# A minibinder against a bacterial HIT domain-containing protein

The surface this binder covers is a patchwork of helices and loops, where aromatic and aliphatic side chains lie beside polar groups and exposed backbone. It belongs to a bacterial HIT domain-containing protein, and the 75-residue minibinder meets it with its second and third helices.

Target sequence: MDDDGLLRLWAPHRMVYIAGQSNAGQKQPEGCPFCLAPGLEEPETLVVARGEAVYALLNLYPYNPGHLLVCPYRHVADYTDLTEAETAEVAAFTRTAMRVVRSVSSPHGFNIGMNQGSIAGAGIAAHLHQHVVPRWGGDANFMPVIGQTKILPQLLAETRDLILKAWPAV

Starting binder: MSAKEILELLRNEFEKLKKEKEAGMSDDEINDEMAKLLKEILELLEEIEDEEEYDRVVKEFVKIFLKEFMELFGQ

All structures and outcomes here are computed predictions, and none comes from an experiment. Each round mutates the incumbent, the best design so far, and is judged against it.

## Helix 2 and the tip of helix 3

Q: Does the D32L variant outperform the starting design at binding?

A: No, they are predicted to perform alike. Binder Asp32 hydrogen-bonds to target Asn141, while leucine finds no lasting partner, so that bond appears dispensable. The starting design remains the incumbent.

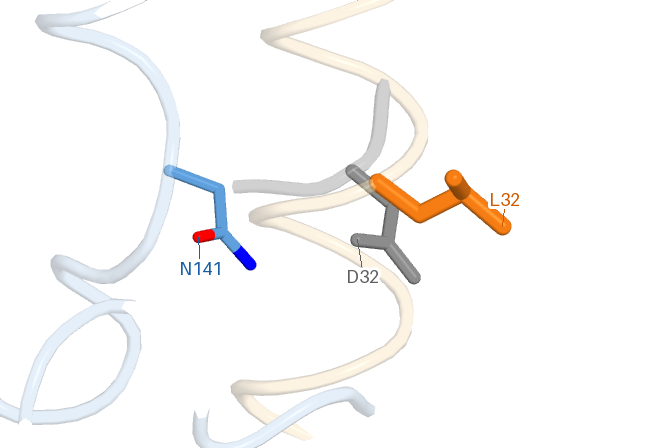
D32L beside target Asn141, with the old side chain gray, the new one orange and target residues blue. The close-ups each come from a single predicted structure, whose polar contacts are dashed; the text goes by what most predictions agree on, which may be fewer bonds.

Q: If we make I30L+L42I, do we lose affinity?

A: No, predicted affinity holds. Binder position 30 has no steady contact with the target either way. Ile42 keeps leucine's contacts with target Thr149 and Ile151 and adds Val145, without evident benefit. Neither mutation is kept.

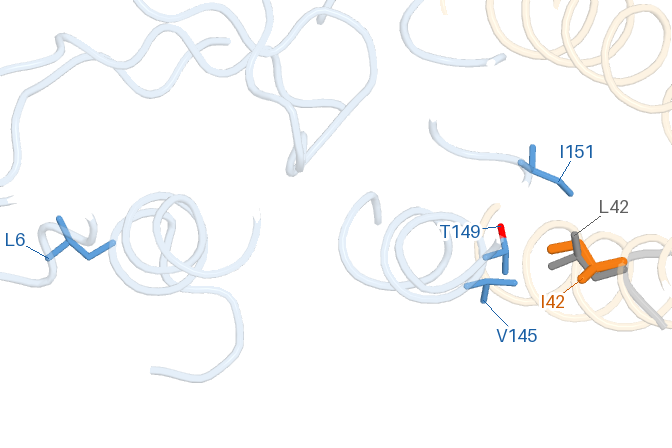
L42I among target Leu6, Val145, Thr149 and Ile151.

Q: What consequence does L42A+F73Y have for binding?

A: Essentially none is predicted. Binder Ala42 still touches target Thr149 but loses Ile151. On helix 3, Tyr73 retains a backbone hydrogen bond to target His108 and contact with Trp136, and adds Phe142. These changes may cancel, or both may be minor. The incumbent stands.

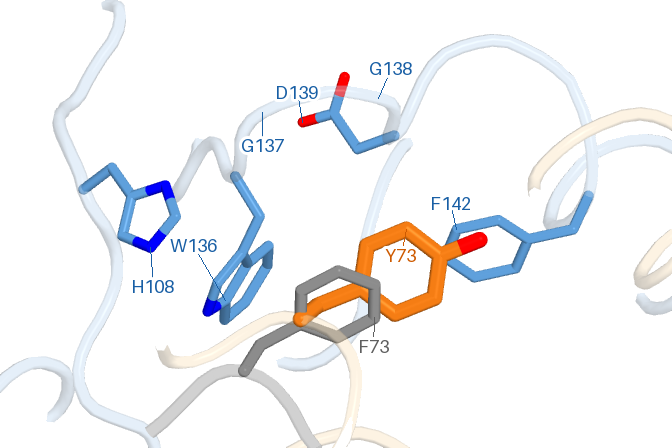
F73Y near target His108, Trp136 and Phe142.

Q: Does D32S bind better than the incumbent?

A: No, the two are modelled as about equal. Binder Ser32 only grazes target Asn141, again suggesting that aspartate's hydrogen bond contributes little. Asp32 stays.

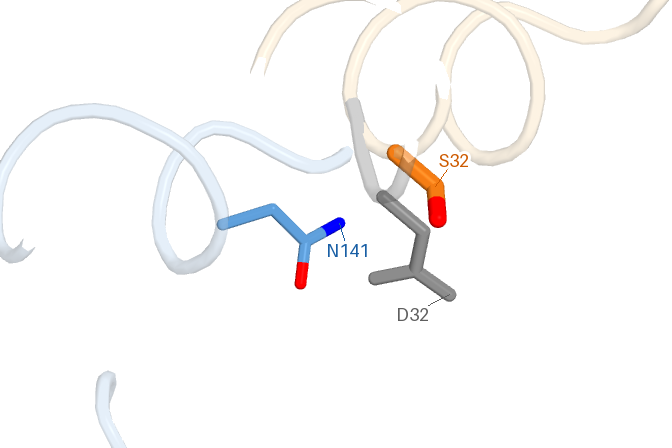
D32S next to target Asn141.

## The face of helix 3 and the flank of helix 2

Q: If we make F69V, do we lose affinity?

A: Yes, predicted affinity falls. Binder Phe69 rests against target Trp136 and Phe142. The variant cannot be placed reliably, so its contacts are unknown, but valine is plausibly too short to span these aromatic rings. Phe69 stays.

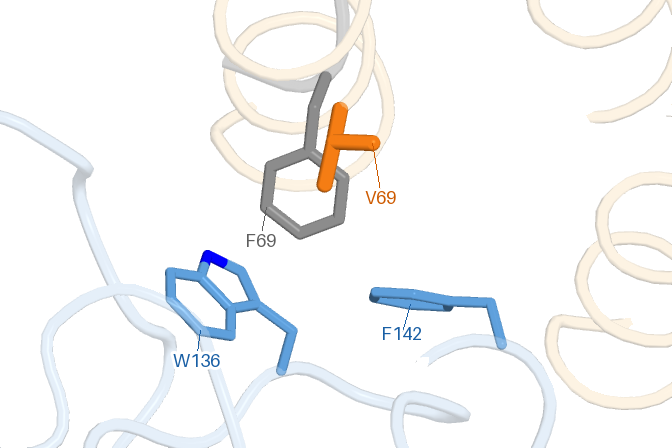
F69V with target Trp136 and Phe142.

Q: What does E43K do to binding?

A: Computed binding is about the same. Neither glutamate nor lysine at this helix 2 position engages the target steadily, which probably explains why reversing the charge matters so little. The mutation is dropped.

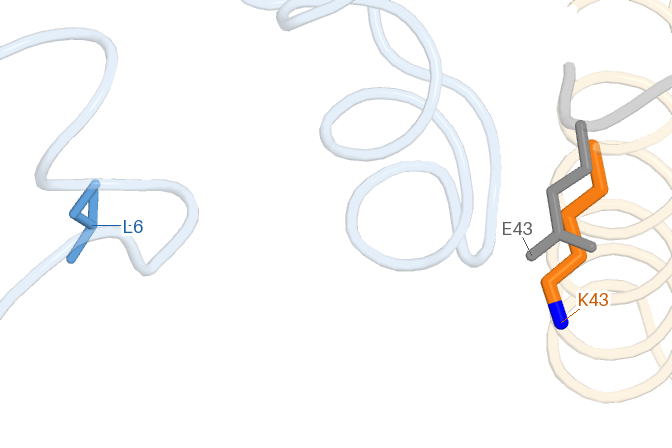
E43K with target Leu6.

Q: Does L66F outperform the incumbent?

A: No, it is predicted to underperform. Binder Leu66 lies against target Leu155 and Glu158. No trustworthy binding arrangement emerges with phenylalanine, whose rigid ring may be too bulky for this spot. Leu66 stays.

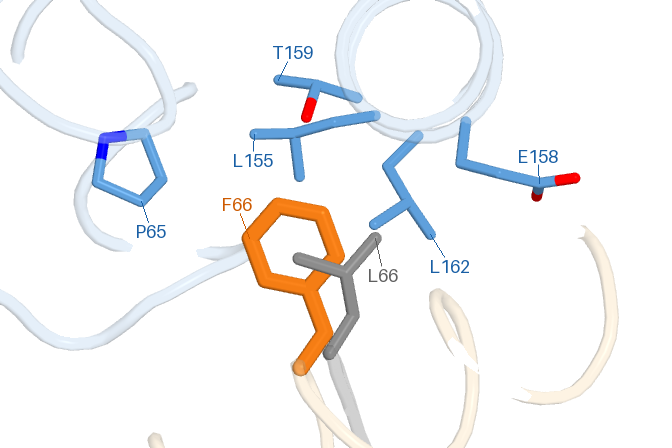
L66F among target Pro65, Leu155, Glu158, Thr159 and Leu162.

Q: Does making Y54D+V62Q cost affinity?

A: Yes, predicted affinity falls sharply. Binder Tyr54 leans on target Lys150, and binder Val62 on target Gln154, Leu155 and Glu158. The variant's placement is uncertain. Losing nonpolar packing surface could explain the drop, but neither mutation can be blamed alone. Both are discarded.

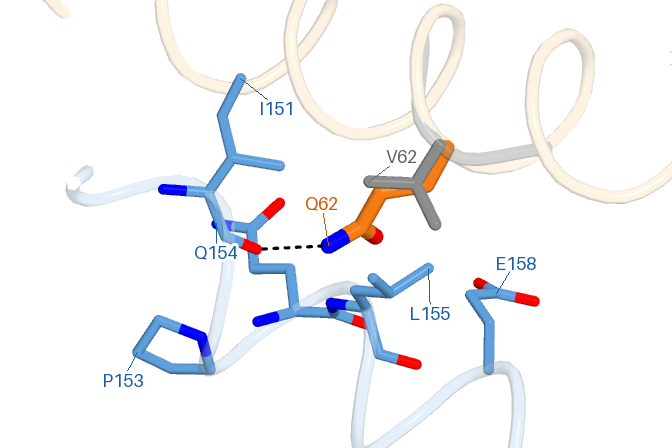
V62Q near target Ile151, Gln154, Leu155 and Glu158.

## Around the target's Trp136 loop

Q: What consequence does N31D have for binding?

A: Predicted binding becomes stronger. Binder Asn31, on helix 2, hydrogen-bonds to the backbone of target Gly137 and Gly138. Aspartate instead bonds to the backbone of Ala140 and Asn141, and to the Asn141 side chain. A target helix begins here, and its exposed backbone NH groups probably suit a negative carboxylate. This variant becomes the incumbent.

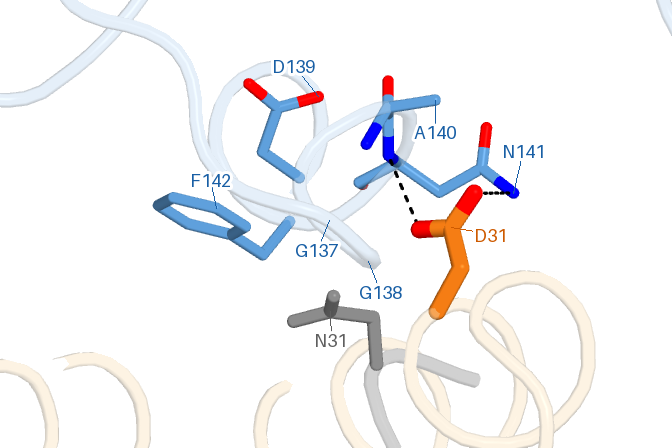
N31D beside the target stretch from Gly137 to Phe142.

Q: Does M70F outperform the new incumbent?

A: Yes, by a large predicted margin. Binder Met70, on helix 3, touches target Val104 and Ser105. Phenylalanine keeps Ser105, leaves Val104 and reaches Pro65 and Trp136, whose rings likely make good partners for its own. Elsewhere, binder Phe65 trades target Phe142 for Leu155, and binder Gln75 gains a backbone hydrogen bond to target His108. M70F is carried forward.

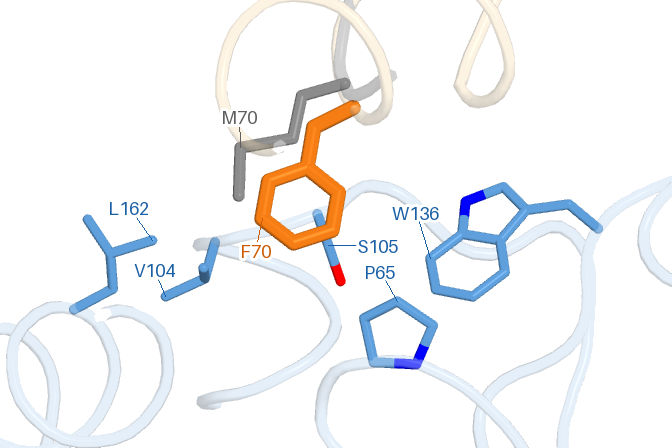
M70F among target Pro65, Val104, Ser105, Trp136 and Leu162.

## Along both contact helices

Q: If we make V62S+F73M, do we lose affinity?

A: No, we are predicted to gain it. Binder Ser62 keeps valine's target neighbors, Gln154, Leu155 and Glu158. Binder Met73 preserves the backbone bond to target His108 and contacts with Trp136 and Gly138, and adds Asp139, perhaps because a flexible chain follows the loop better. A salt bridge also forms between binder Glu46 and target Lys150. The credit cannot be divided, and both mutations join the incumbent.

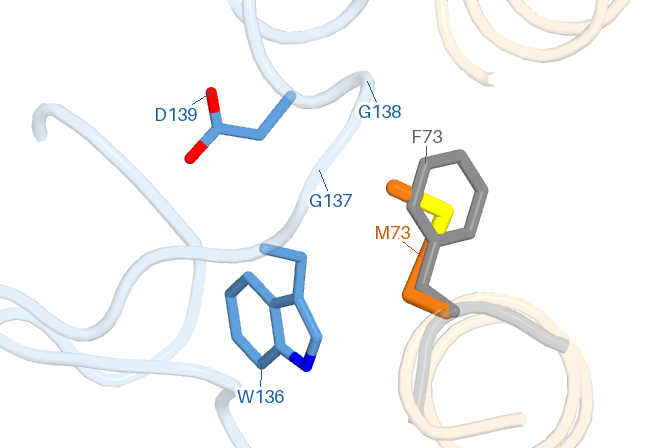
F73M along target Trp136, Gly137, Gly138 and Asp139.

Q: How does V58L+F69I affect binding?

A: Modelled binding becomes weaker. Binder Leu58 touches target Ile151 and Gln154, just as valine does. Binder Ile69 keeps target Phe142 but loses Pro65 and Trp136. Given the F69V result, the missing ring is the likelier cause, although this round does not isolate it. Neither mutation is kept.

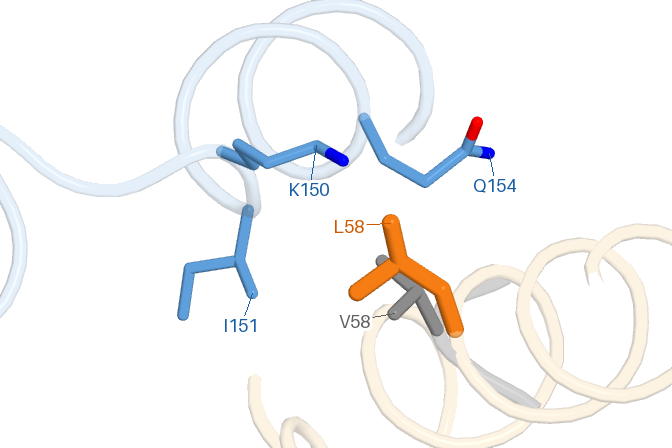
V58L beside target Lys150, Ile151 and Gln154.

Q: Does D27V+M73S bind better than the incumbent?

A: No, it is expected to bind less well. Binder position 27 touches target Gly137 either way. Binder Ser73 holds the backbone bond to target His108 and contact with Trp136, but loses Gly138 and Asp139. Reduced loop coverage may be responsible, though removing the charge at binder position 27 could also matter. The incumbent stands.

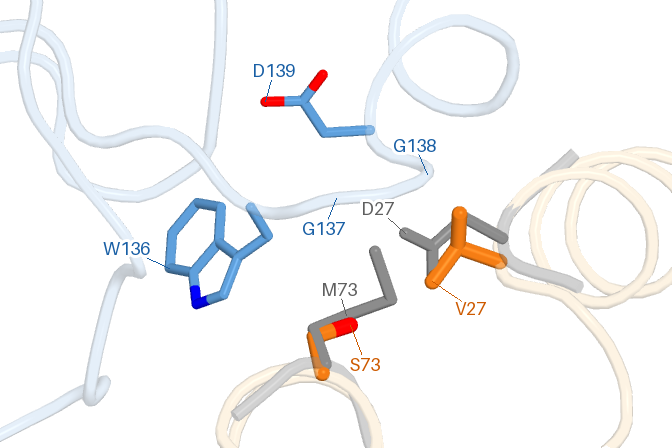
M73S and D27V with the target loop from Trp136 to Asp139.

Q: Does making L42I+F65L cost affinity?

A: No, computed affinity rises. Binder Ile42 keeps target Ile151 and exchanges Val145 and Ile146 for Thr149. Binder Leu65 meets target Phe142 and Ile146, where phenylalanine touches Leu155. The gain comes despite losing binder Glu46's salt bridge and the bond from binder Asp31 to target Ala140. A better hydrophobic fit is plausible, but the credit belongs to the pair, and both are carried forward.

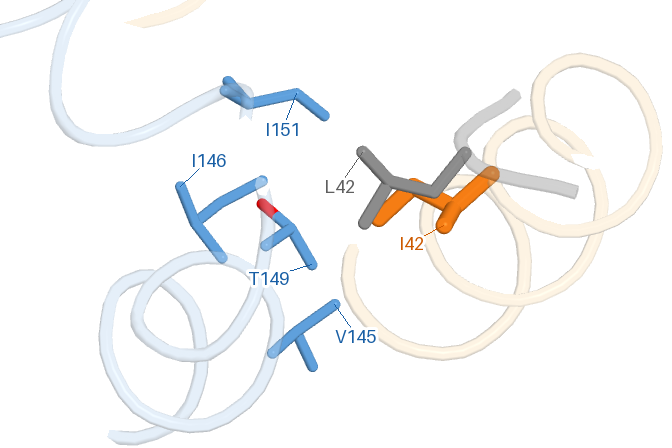
L42I among target Val145, Ile146, Thr149 and Ile151.

Q: What consequence does S62H+G74N have for binding?

A: Predicted binding becomes much weaker. In this incumbent, binder Ser62 hydrogen-bonds to the backbone of target Ile151. Histidine keeps that bond, adds one to the Leu155 backbone and packs more widely. Binder Asn74 bonds to the backbone of target Ser105, which glycine only brushes. Meanwhile, binder Tyr54, Lys59 and Leu66 lose target Lys150, Gln154 and Thr159, respectively. Added bulk may unseat helix 3, but the contacts do not clearly explain so large a drop. Both mutations are discarded.

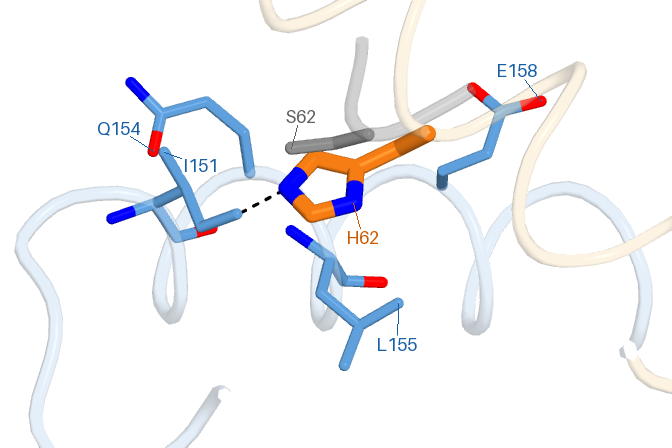
S62H with target Ile151, Gln154, Leu155 and Glu158.

## The whole interface

The best design carries N31D+L42I+V62S+F65L+M70F+F73M and is predicted to bind far better than the start, with a confidently modelled interface.

Final binder: MSAKEILELLRNEFEKLKKEKEAGMSDDEIDDEMAKLLKEIIELLEEIEDEEEYDRVVKEFSKILLKEFFELMGQ

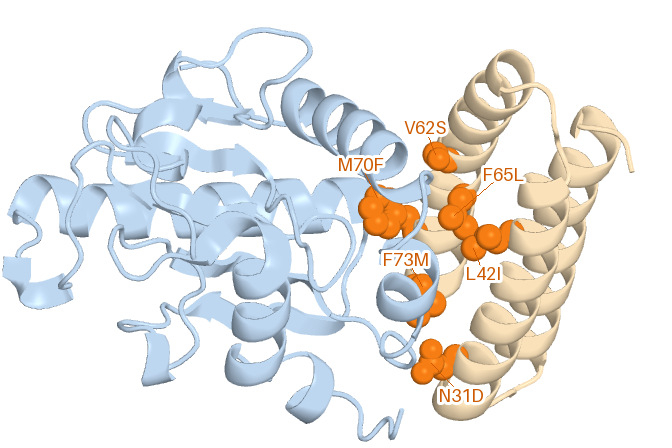
The final complex, with the target pale blue, the binder pale orange and side chains that differ from the start as orange spheres.

The predictions favor aromatic rings at binder positions 69 and 70, against target Pro65 and Trp136. Beside them, binder Met34, Leu38 and Leu65 join Phe69 in covering target Phe142, while binder Leu66 lies on target Leu155. They also favor aspartate at binder position 31, bonding to the start of the target helix at Asn141.

On the less direct evidence of paired mutations, they favor aliphatic side chains at binder positions 42 and 65, a small one such as serine at 62, and a long, nonpolar one such as methionine at 73. Binder positions 32 and 43 tolerate the replacements tried.

The changes predicted to be best avoided are shrinking binder Phe69 to a branched aliphatic residue and enlarging Leu66 to phenylalanine. Glutamine or histidine at binder position 62 and serine at 73 also warrant caution, though each is tested only alongside another mutation.